A nanobody against a RelE/ParE family toxin

The starting design is a nanobody that lays its CDR3 loop along the C-terminal strand and tail of the target, a type II toxin-antitoxin system RelE/ParE family toxin from Verrucomicrobiota. All structures and binding outcomes here are computed rather than measured.

Target: MDKVSRYRPVFADSAVAFFVSLSRRRQIRLLDRARELAADPFLVPDLTSTDADGRIISHLLTDGFVFDYWVDHAARVLAITDITDAD

Starting binder: QVQLQESGGGLVQPGGSLRLSCAASGSISNITREGWYRQAPGKQRELVAAITSGGITDYADSVKGRFTISRDNAKNTVYLQMNSLKPEDTAVYYCTALDGAKKKLYWGQGTQVTVSS

Folding the sequences together gives this model.
Amino acid sequence: MDKVSRYRPVFADSAVAFFVSLSRRRQIRLLDRARELAADPFLVPDLTSTDADGRIISHLLTDGFVFDYWVDHAARVLAITDITDAD
Amino acid sequence: QVQLQESGGGLVQPGGSLRLSCAASGSISNITREGWYRQAPGKQRELVAAITSGGITDYADSVKGRFTISRDNAKNTVYLQMNSLKPEDTAVYYCTALDGAKKKLYWGQGTQVTVSS
């Protein structure tokens, strides 16, 4: 009961670069959304695509951001590979 | 800046077809992905279809086999052919264009599609 699998968000370099370019208010919102995604790693995304390595990339619009991410269930990681400004 | 203008929306009976068009203008040289989102009353916007600059397409599960996205590069226009329309497809449809250099998604003003008997 007290052992709950938790996923943590991990940001690729391009996602970090996008994050640091934002206002403080938008930075807070982005981090809140990323934590929510990691808390629900089985959420159905808007679309999926396949990267060059065969990895399935999820794309989700939420709160003015498009998150591109994949879920590593073995490592309990939600890997955010890119973020797009959708405001 | 990128300007997107949708057209082709309207009222159609269930089972009918519509073709949406989205003409892009302005600073479009860095556009890497175009697509369509839709928003029904009281719901969040959802992605319907996307097409990359290389022509790779992807679709939401709810529209696979019924909708087709395509692009005419000479006209800088993206199309969404919508067949076998259902009442659940009723929404405002927004064209989008992603500027890969700026990491910015541009939006059209939207066109209403209503599927009703």

Residues are numbered sequentially along each chain, not by an antibody scheme. The binder's K103 and L105 form backbone hydrogen bonds with target D85. From the framework, Y37 and W107 rest against target L61, and the binder's L47 meets target D46 and L47. Each trial mutates the binder's parent sequence, the best design so far.

The first trial is L105V. Besides its backbone bond, this CDR3 leucine lies against target A86. Computationally, the variant binds far less favorably than the parent sequence, and it finds no reliable pose. Valine is shorter and branches next to the backbone, so it may fit this spot poorly.

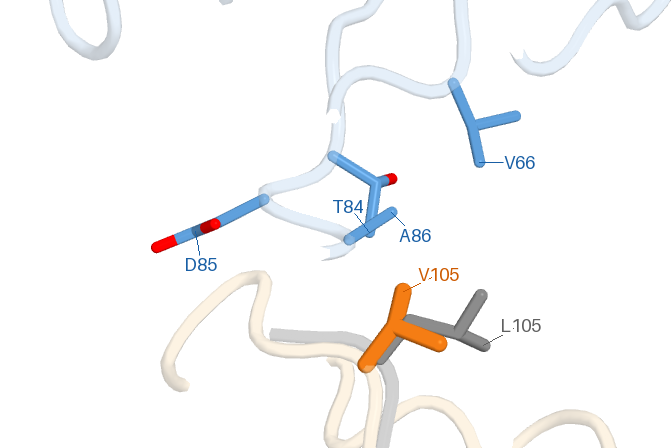
L105V near target V66, T84, D85 and A86, with the old side chain gray, the new one orange and target residues blue. Each close-up shows one of several predicted models, with close polar atoms joined by dashes; the discussion ignores those that don't recur across predictions.

K104S replaces a CDR3 lysine that forms a salt bridge with target D85 and a hydrogen bond to the backbone of D87. Predicted affinity goes down, and the pose becomes uncertain. Short, neutral serine probably cannot serve this acidic tail as lysine does.

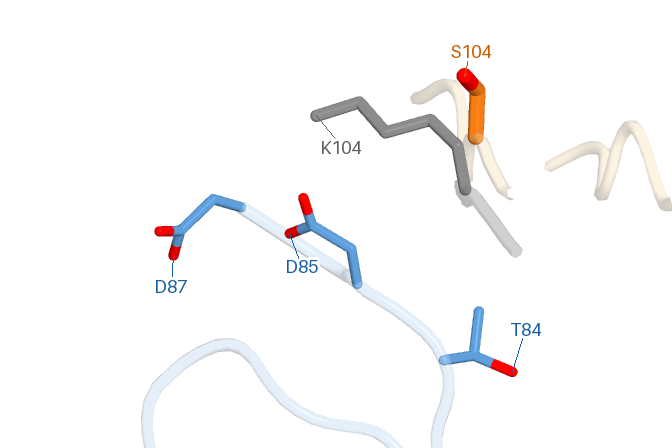
K104S with target T84, D85 and D87.

Y59W changes a CDR2 tyrosine that has no lasting target contact. With this mutation, the target is predicted to find the binder an essentially unchanged partner. Tryptophan makes no lasting contact either. The binder's R33 picks up a hydrogen bond to target H59, but the parent sequence stays.

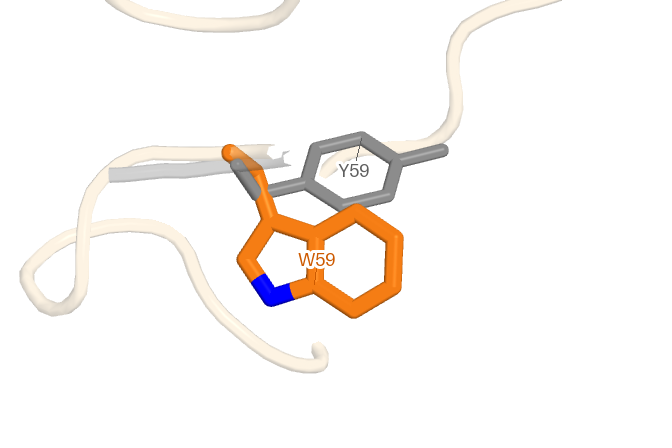
Y59W, with no target residue close enough to draw.

L98Q alters a CDR3 leucine resting against target T84. The variant is predicted to be a stronger binder and becomes the parent sequence. Glutamine keeps the contact and adds a hydrogen bond to T84, while the binder's R33 bonds to target H59. An amide plausibly suits threonine's hydroxyl better than a hydrocarbon does.

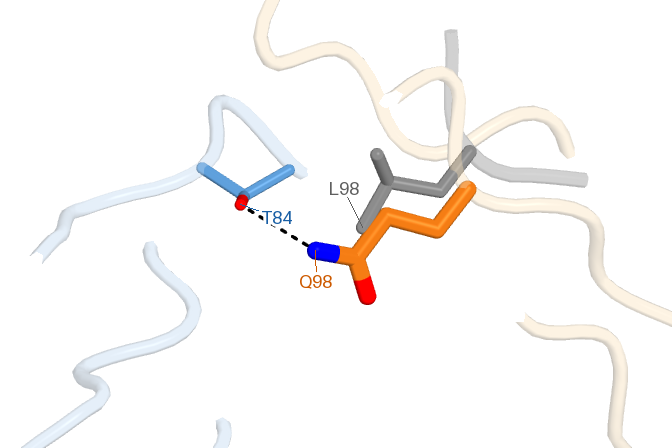
L98Q with target T84.

The next trial combines R33S, A50I, K103Y and L105K. R33 in CDR1 bonds to target H59, and A50 in CDR2 grazes target L47. K103 lies against target F18 and forms a salt bridge with D82, while L105 covers A86. Predicted affinity stands far below the parent's, with no dependable pose. Losing the salt bridge could contribute, but the mutations cannot be judged separately.

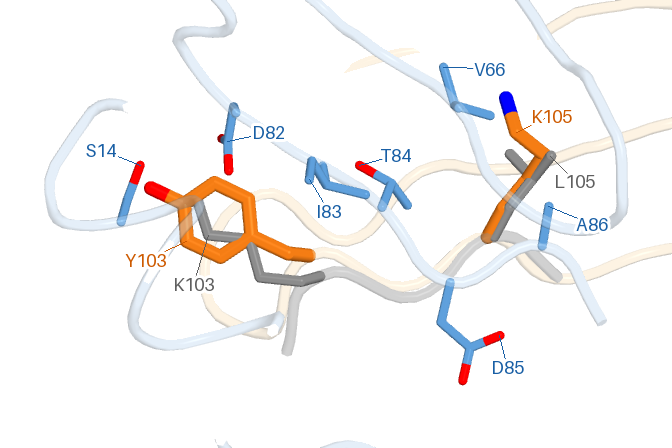
K103Y and L105K near target D82, T84, D85 and A86.

D58L, Q98H, K104P and L105F come together. D58 in CDR2 touches target L47 and bonds to the backbone of T48, and the others line target T84 through D87. In the model, this binder fares far worse than the parent sequence and has no trustworthy placement. Proline may distort the CDR3 backbone, though that is only one possible cause.

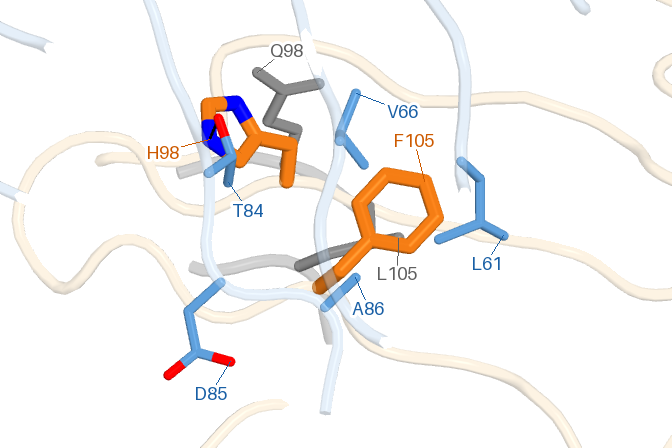
L105F and Q98H near target L61, V66, T84 and A86.

R33N, A50M, K103Q and L105V change the residues facing target H59, L47, D82 and A86, respectively. Computed affinity falls sharply, and no pose is convincing. L105V was already costly alone, so this says little about the others.

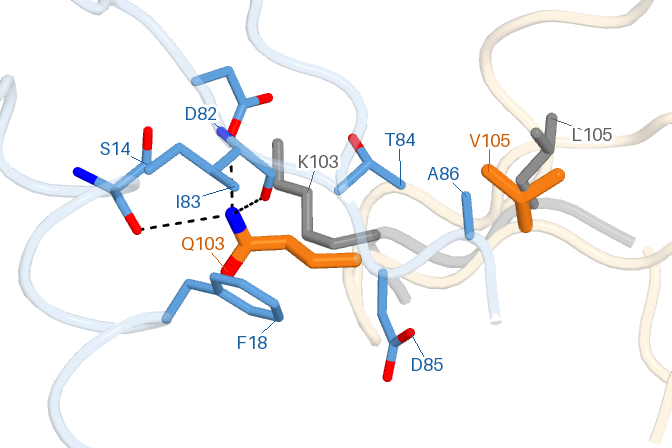
K103Q and L105V near target F18, D82, D85 and A86.

K103I changes only the lysine that meets target F18 and D82. The target is expected to find this a much looser partner, and the model cannot place it reliably. Isoleucine is hydrophobic enough for F18 but cannot pair with D82, which suggests that lysine's charge or reach matters.

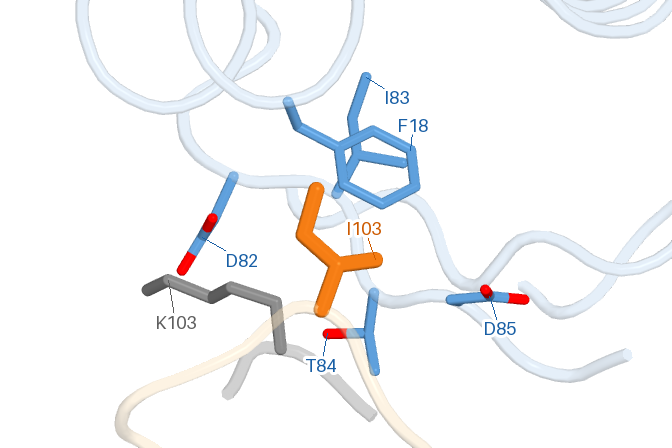
K103I near target F18, D82 and D85.

D58L, Q98H, K104L and L105Y replace the residues beside target T48, T84, D85 and A86. The variant is predicted to be a far weaker binder, without a settled pose. Several polar contacts are disturbed at once, and tyrosine may be too bulky at 105.

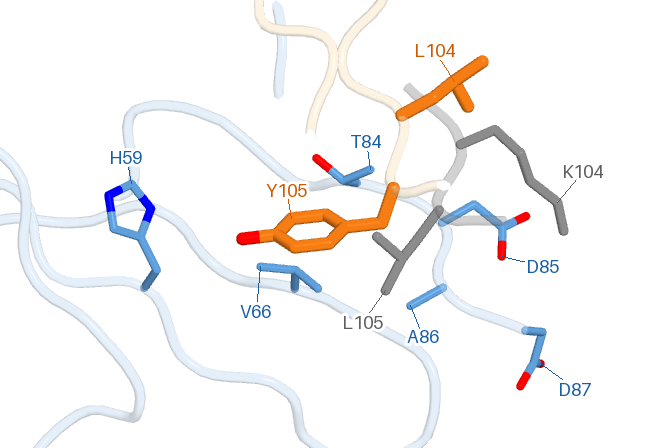
L105Y and K104L near target V66, D85, A86 and D87.

A50P, D58E, K103P and L105M alter the CDR2 contacts around target L47 and both residues bonded to the D85 backbone. Modelled affinity lies far below the parent's, and the pose is unresolved. Proline has neither a charge nor a backbone NH, making K103P one plausible cause.

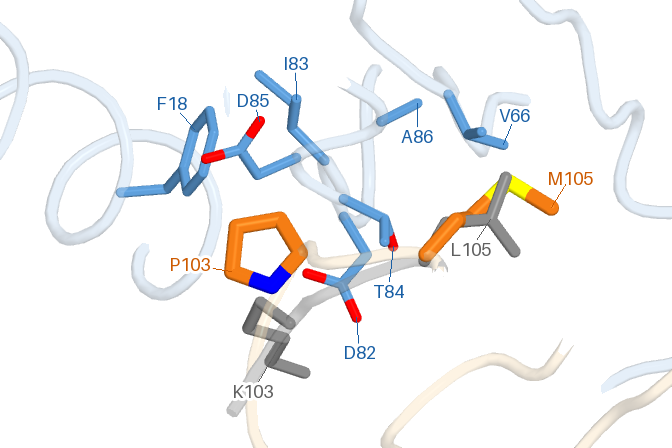
K103P and L105M near target F18, D82, D85 and A86.

D58E, K103D, K104L and L105G change the contact with target T48 and the CDR3 stretch along D82 to D87. Computationally, binding is much less favorable, with no credible pose. The set removes positive charge and adds negative charge beside an acidic strand, which probably promotes repulsion.

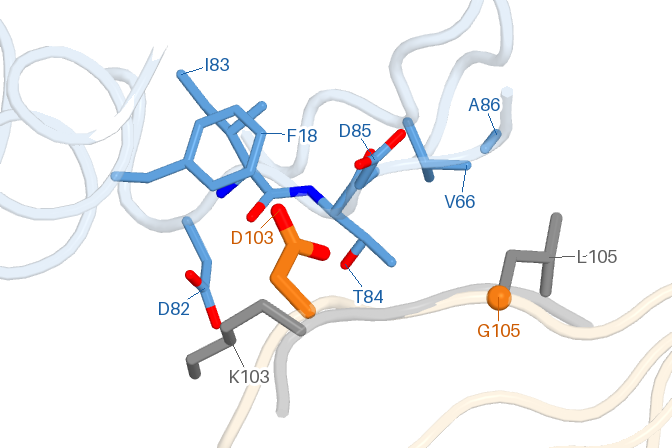
K103D and L105G near target F18, D82, D85 and A86.

R33K swaps the arginine that lies against target H59 and hydrogen bonds to it. Predicted affinity rises sharply, and this becomes the parent sequence. Lysine only brushes H59 in this model, so the contacts do not explain the gain. Its slimmer tip may simply fit more easily.

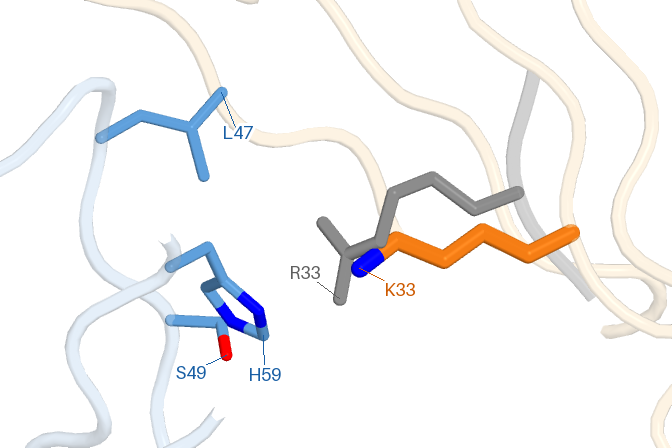
R33K with target L47, S49 and H59.

S29A changes a CDR1 serine with no persistent target contact. The target is predicted to hold this variant about as tightly as the parent sequence, which stays. Alanine likewise makes no contact, probably explaining the indifference.

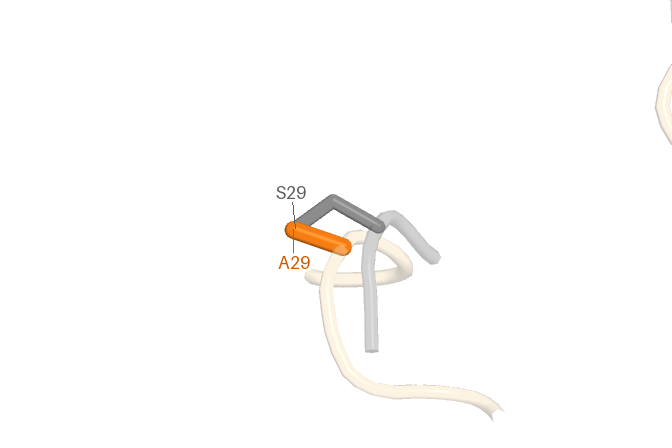
S29A, with no target residue close enough to draw.

S29A returns alongside T57R and D58N in CDR2 and A101V in CDR3. Of the old residues, only D58 steadily touches the target, at L47 and S49. The variant is a stronger binder in the prediction, and all four mutations carry forward. N58 keeps those contacts and restores a hydrogen bond to the target T48 backbone, while the others make no steady contact. A neutral amide may suit this strand, but D58N is never tested alone.

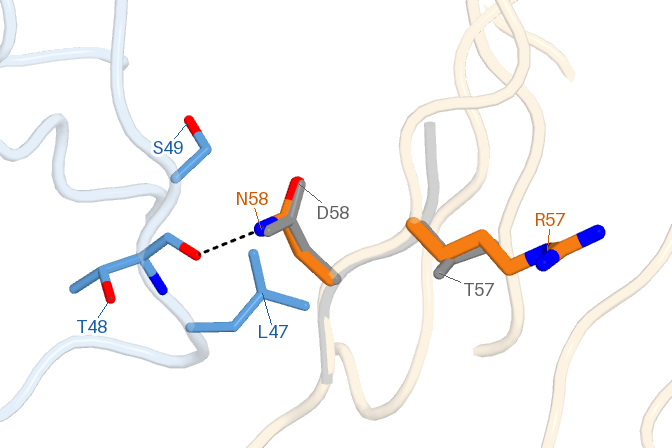
D58N and T57R near target L47, T48 and S49.

Q98M replaces the glutamine lying against target T84. Expected affinity stands far below the parent's. Methionine still touches T84, and the binder's K104 gains contact with target D85, so the contacts do not account for the drop. Since leucine also trails glutamine, a polar side chain seems preferred, although the earlier hydrogen bond to T84 is not evident in this parent.

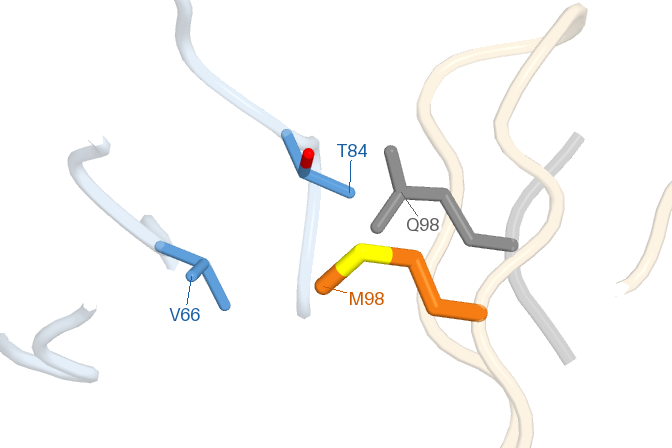
Q98M with target V66 and T84.

N58S, Y59D, K104I and L105S are tried together. N58 bonds to target T48, Y59 grazes target L47, K104 now only skims T84, D85 and D87, and L105 covers A86. The model binds far less favorably than the parent sequence and yields no firm pose. Shrinking L105 may contribute, but no single cause is isolated.

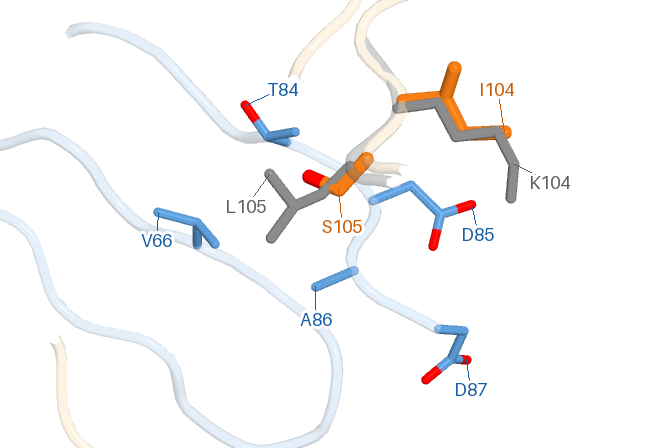
L105S and K104I near target T84, D85, A86 and D87.

K104L changes just the lysine skimming the target's tail. Predicted affinity drops. Leucine settles against target D85, but the binder loses a hydrogen bond from K33 to target H59 and a contact from R45 to target L61. Serine and leucine both fall short at 104, suggesting that positive charge helps here even without a steady salt bridge.

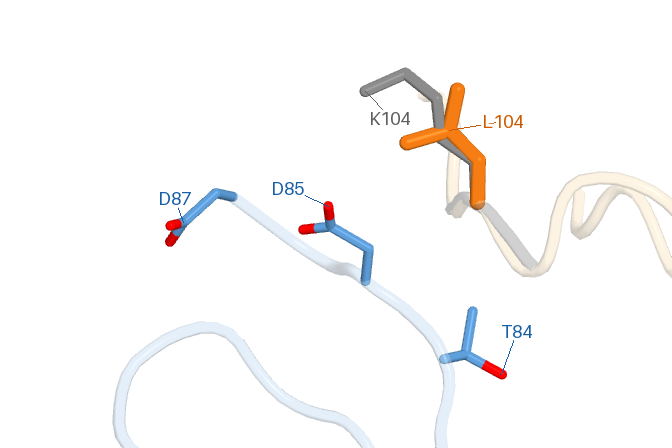
K104L with target T84, D85 and D87.

The best design overall carries S29A, R33K, T57R, D58N, L98Q and A101V. It is predicted to bind far better than the start, with a confidently modelled interface.

Final binder: QVQLQESGGGLVQPGGSLRLSCAASGSIANITKEGWYRQAPGKQRELVAAITSGGIRNYADSVKGRFTISRDNAKNTVYLQMNSLKPEDTAVYYCTAQDGVKKKLYWGQGTQVTVSS

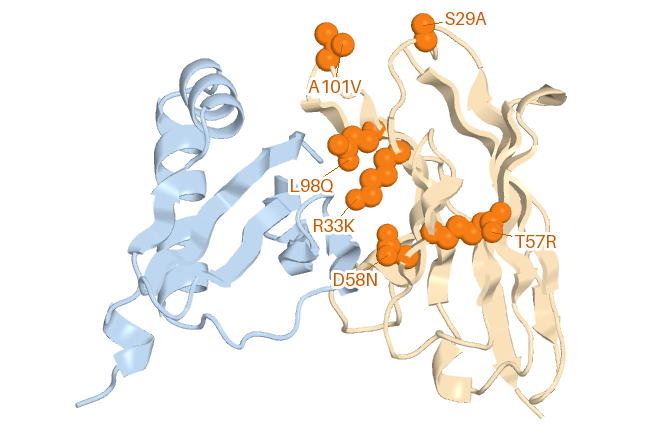
The final complex, with the target pale blue, the binder pale orange and the changed side chains as orange spheres.

The predictions favor a binder whose CDR3 pairs its backbone with target D85 and offers positive charge to the surrounding acidic residues. That means lysine at 103 for target F18 and D82, lysine at 104 near the tail, leucine at 105 against A86, and polar glutamine at 98 beside T84. Lysine is preferred to arginine at 33, facing target H59, while asparagine at 58 is a less certain preference along target L47 to S49. The binder's Y37, R45 and W107 cover target L61, and its L47 meets target D46 and L47, though none of these is varied. The substitutions at 29 and 59 tested alone matter little. The predictions argue against hydrophobic replacements at 98, 103 or 104, serine at 104, valine at 105, and changing several of these CDR3 contacts at once.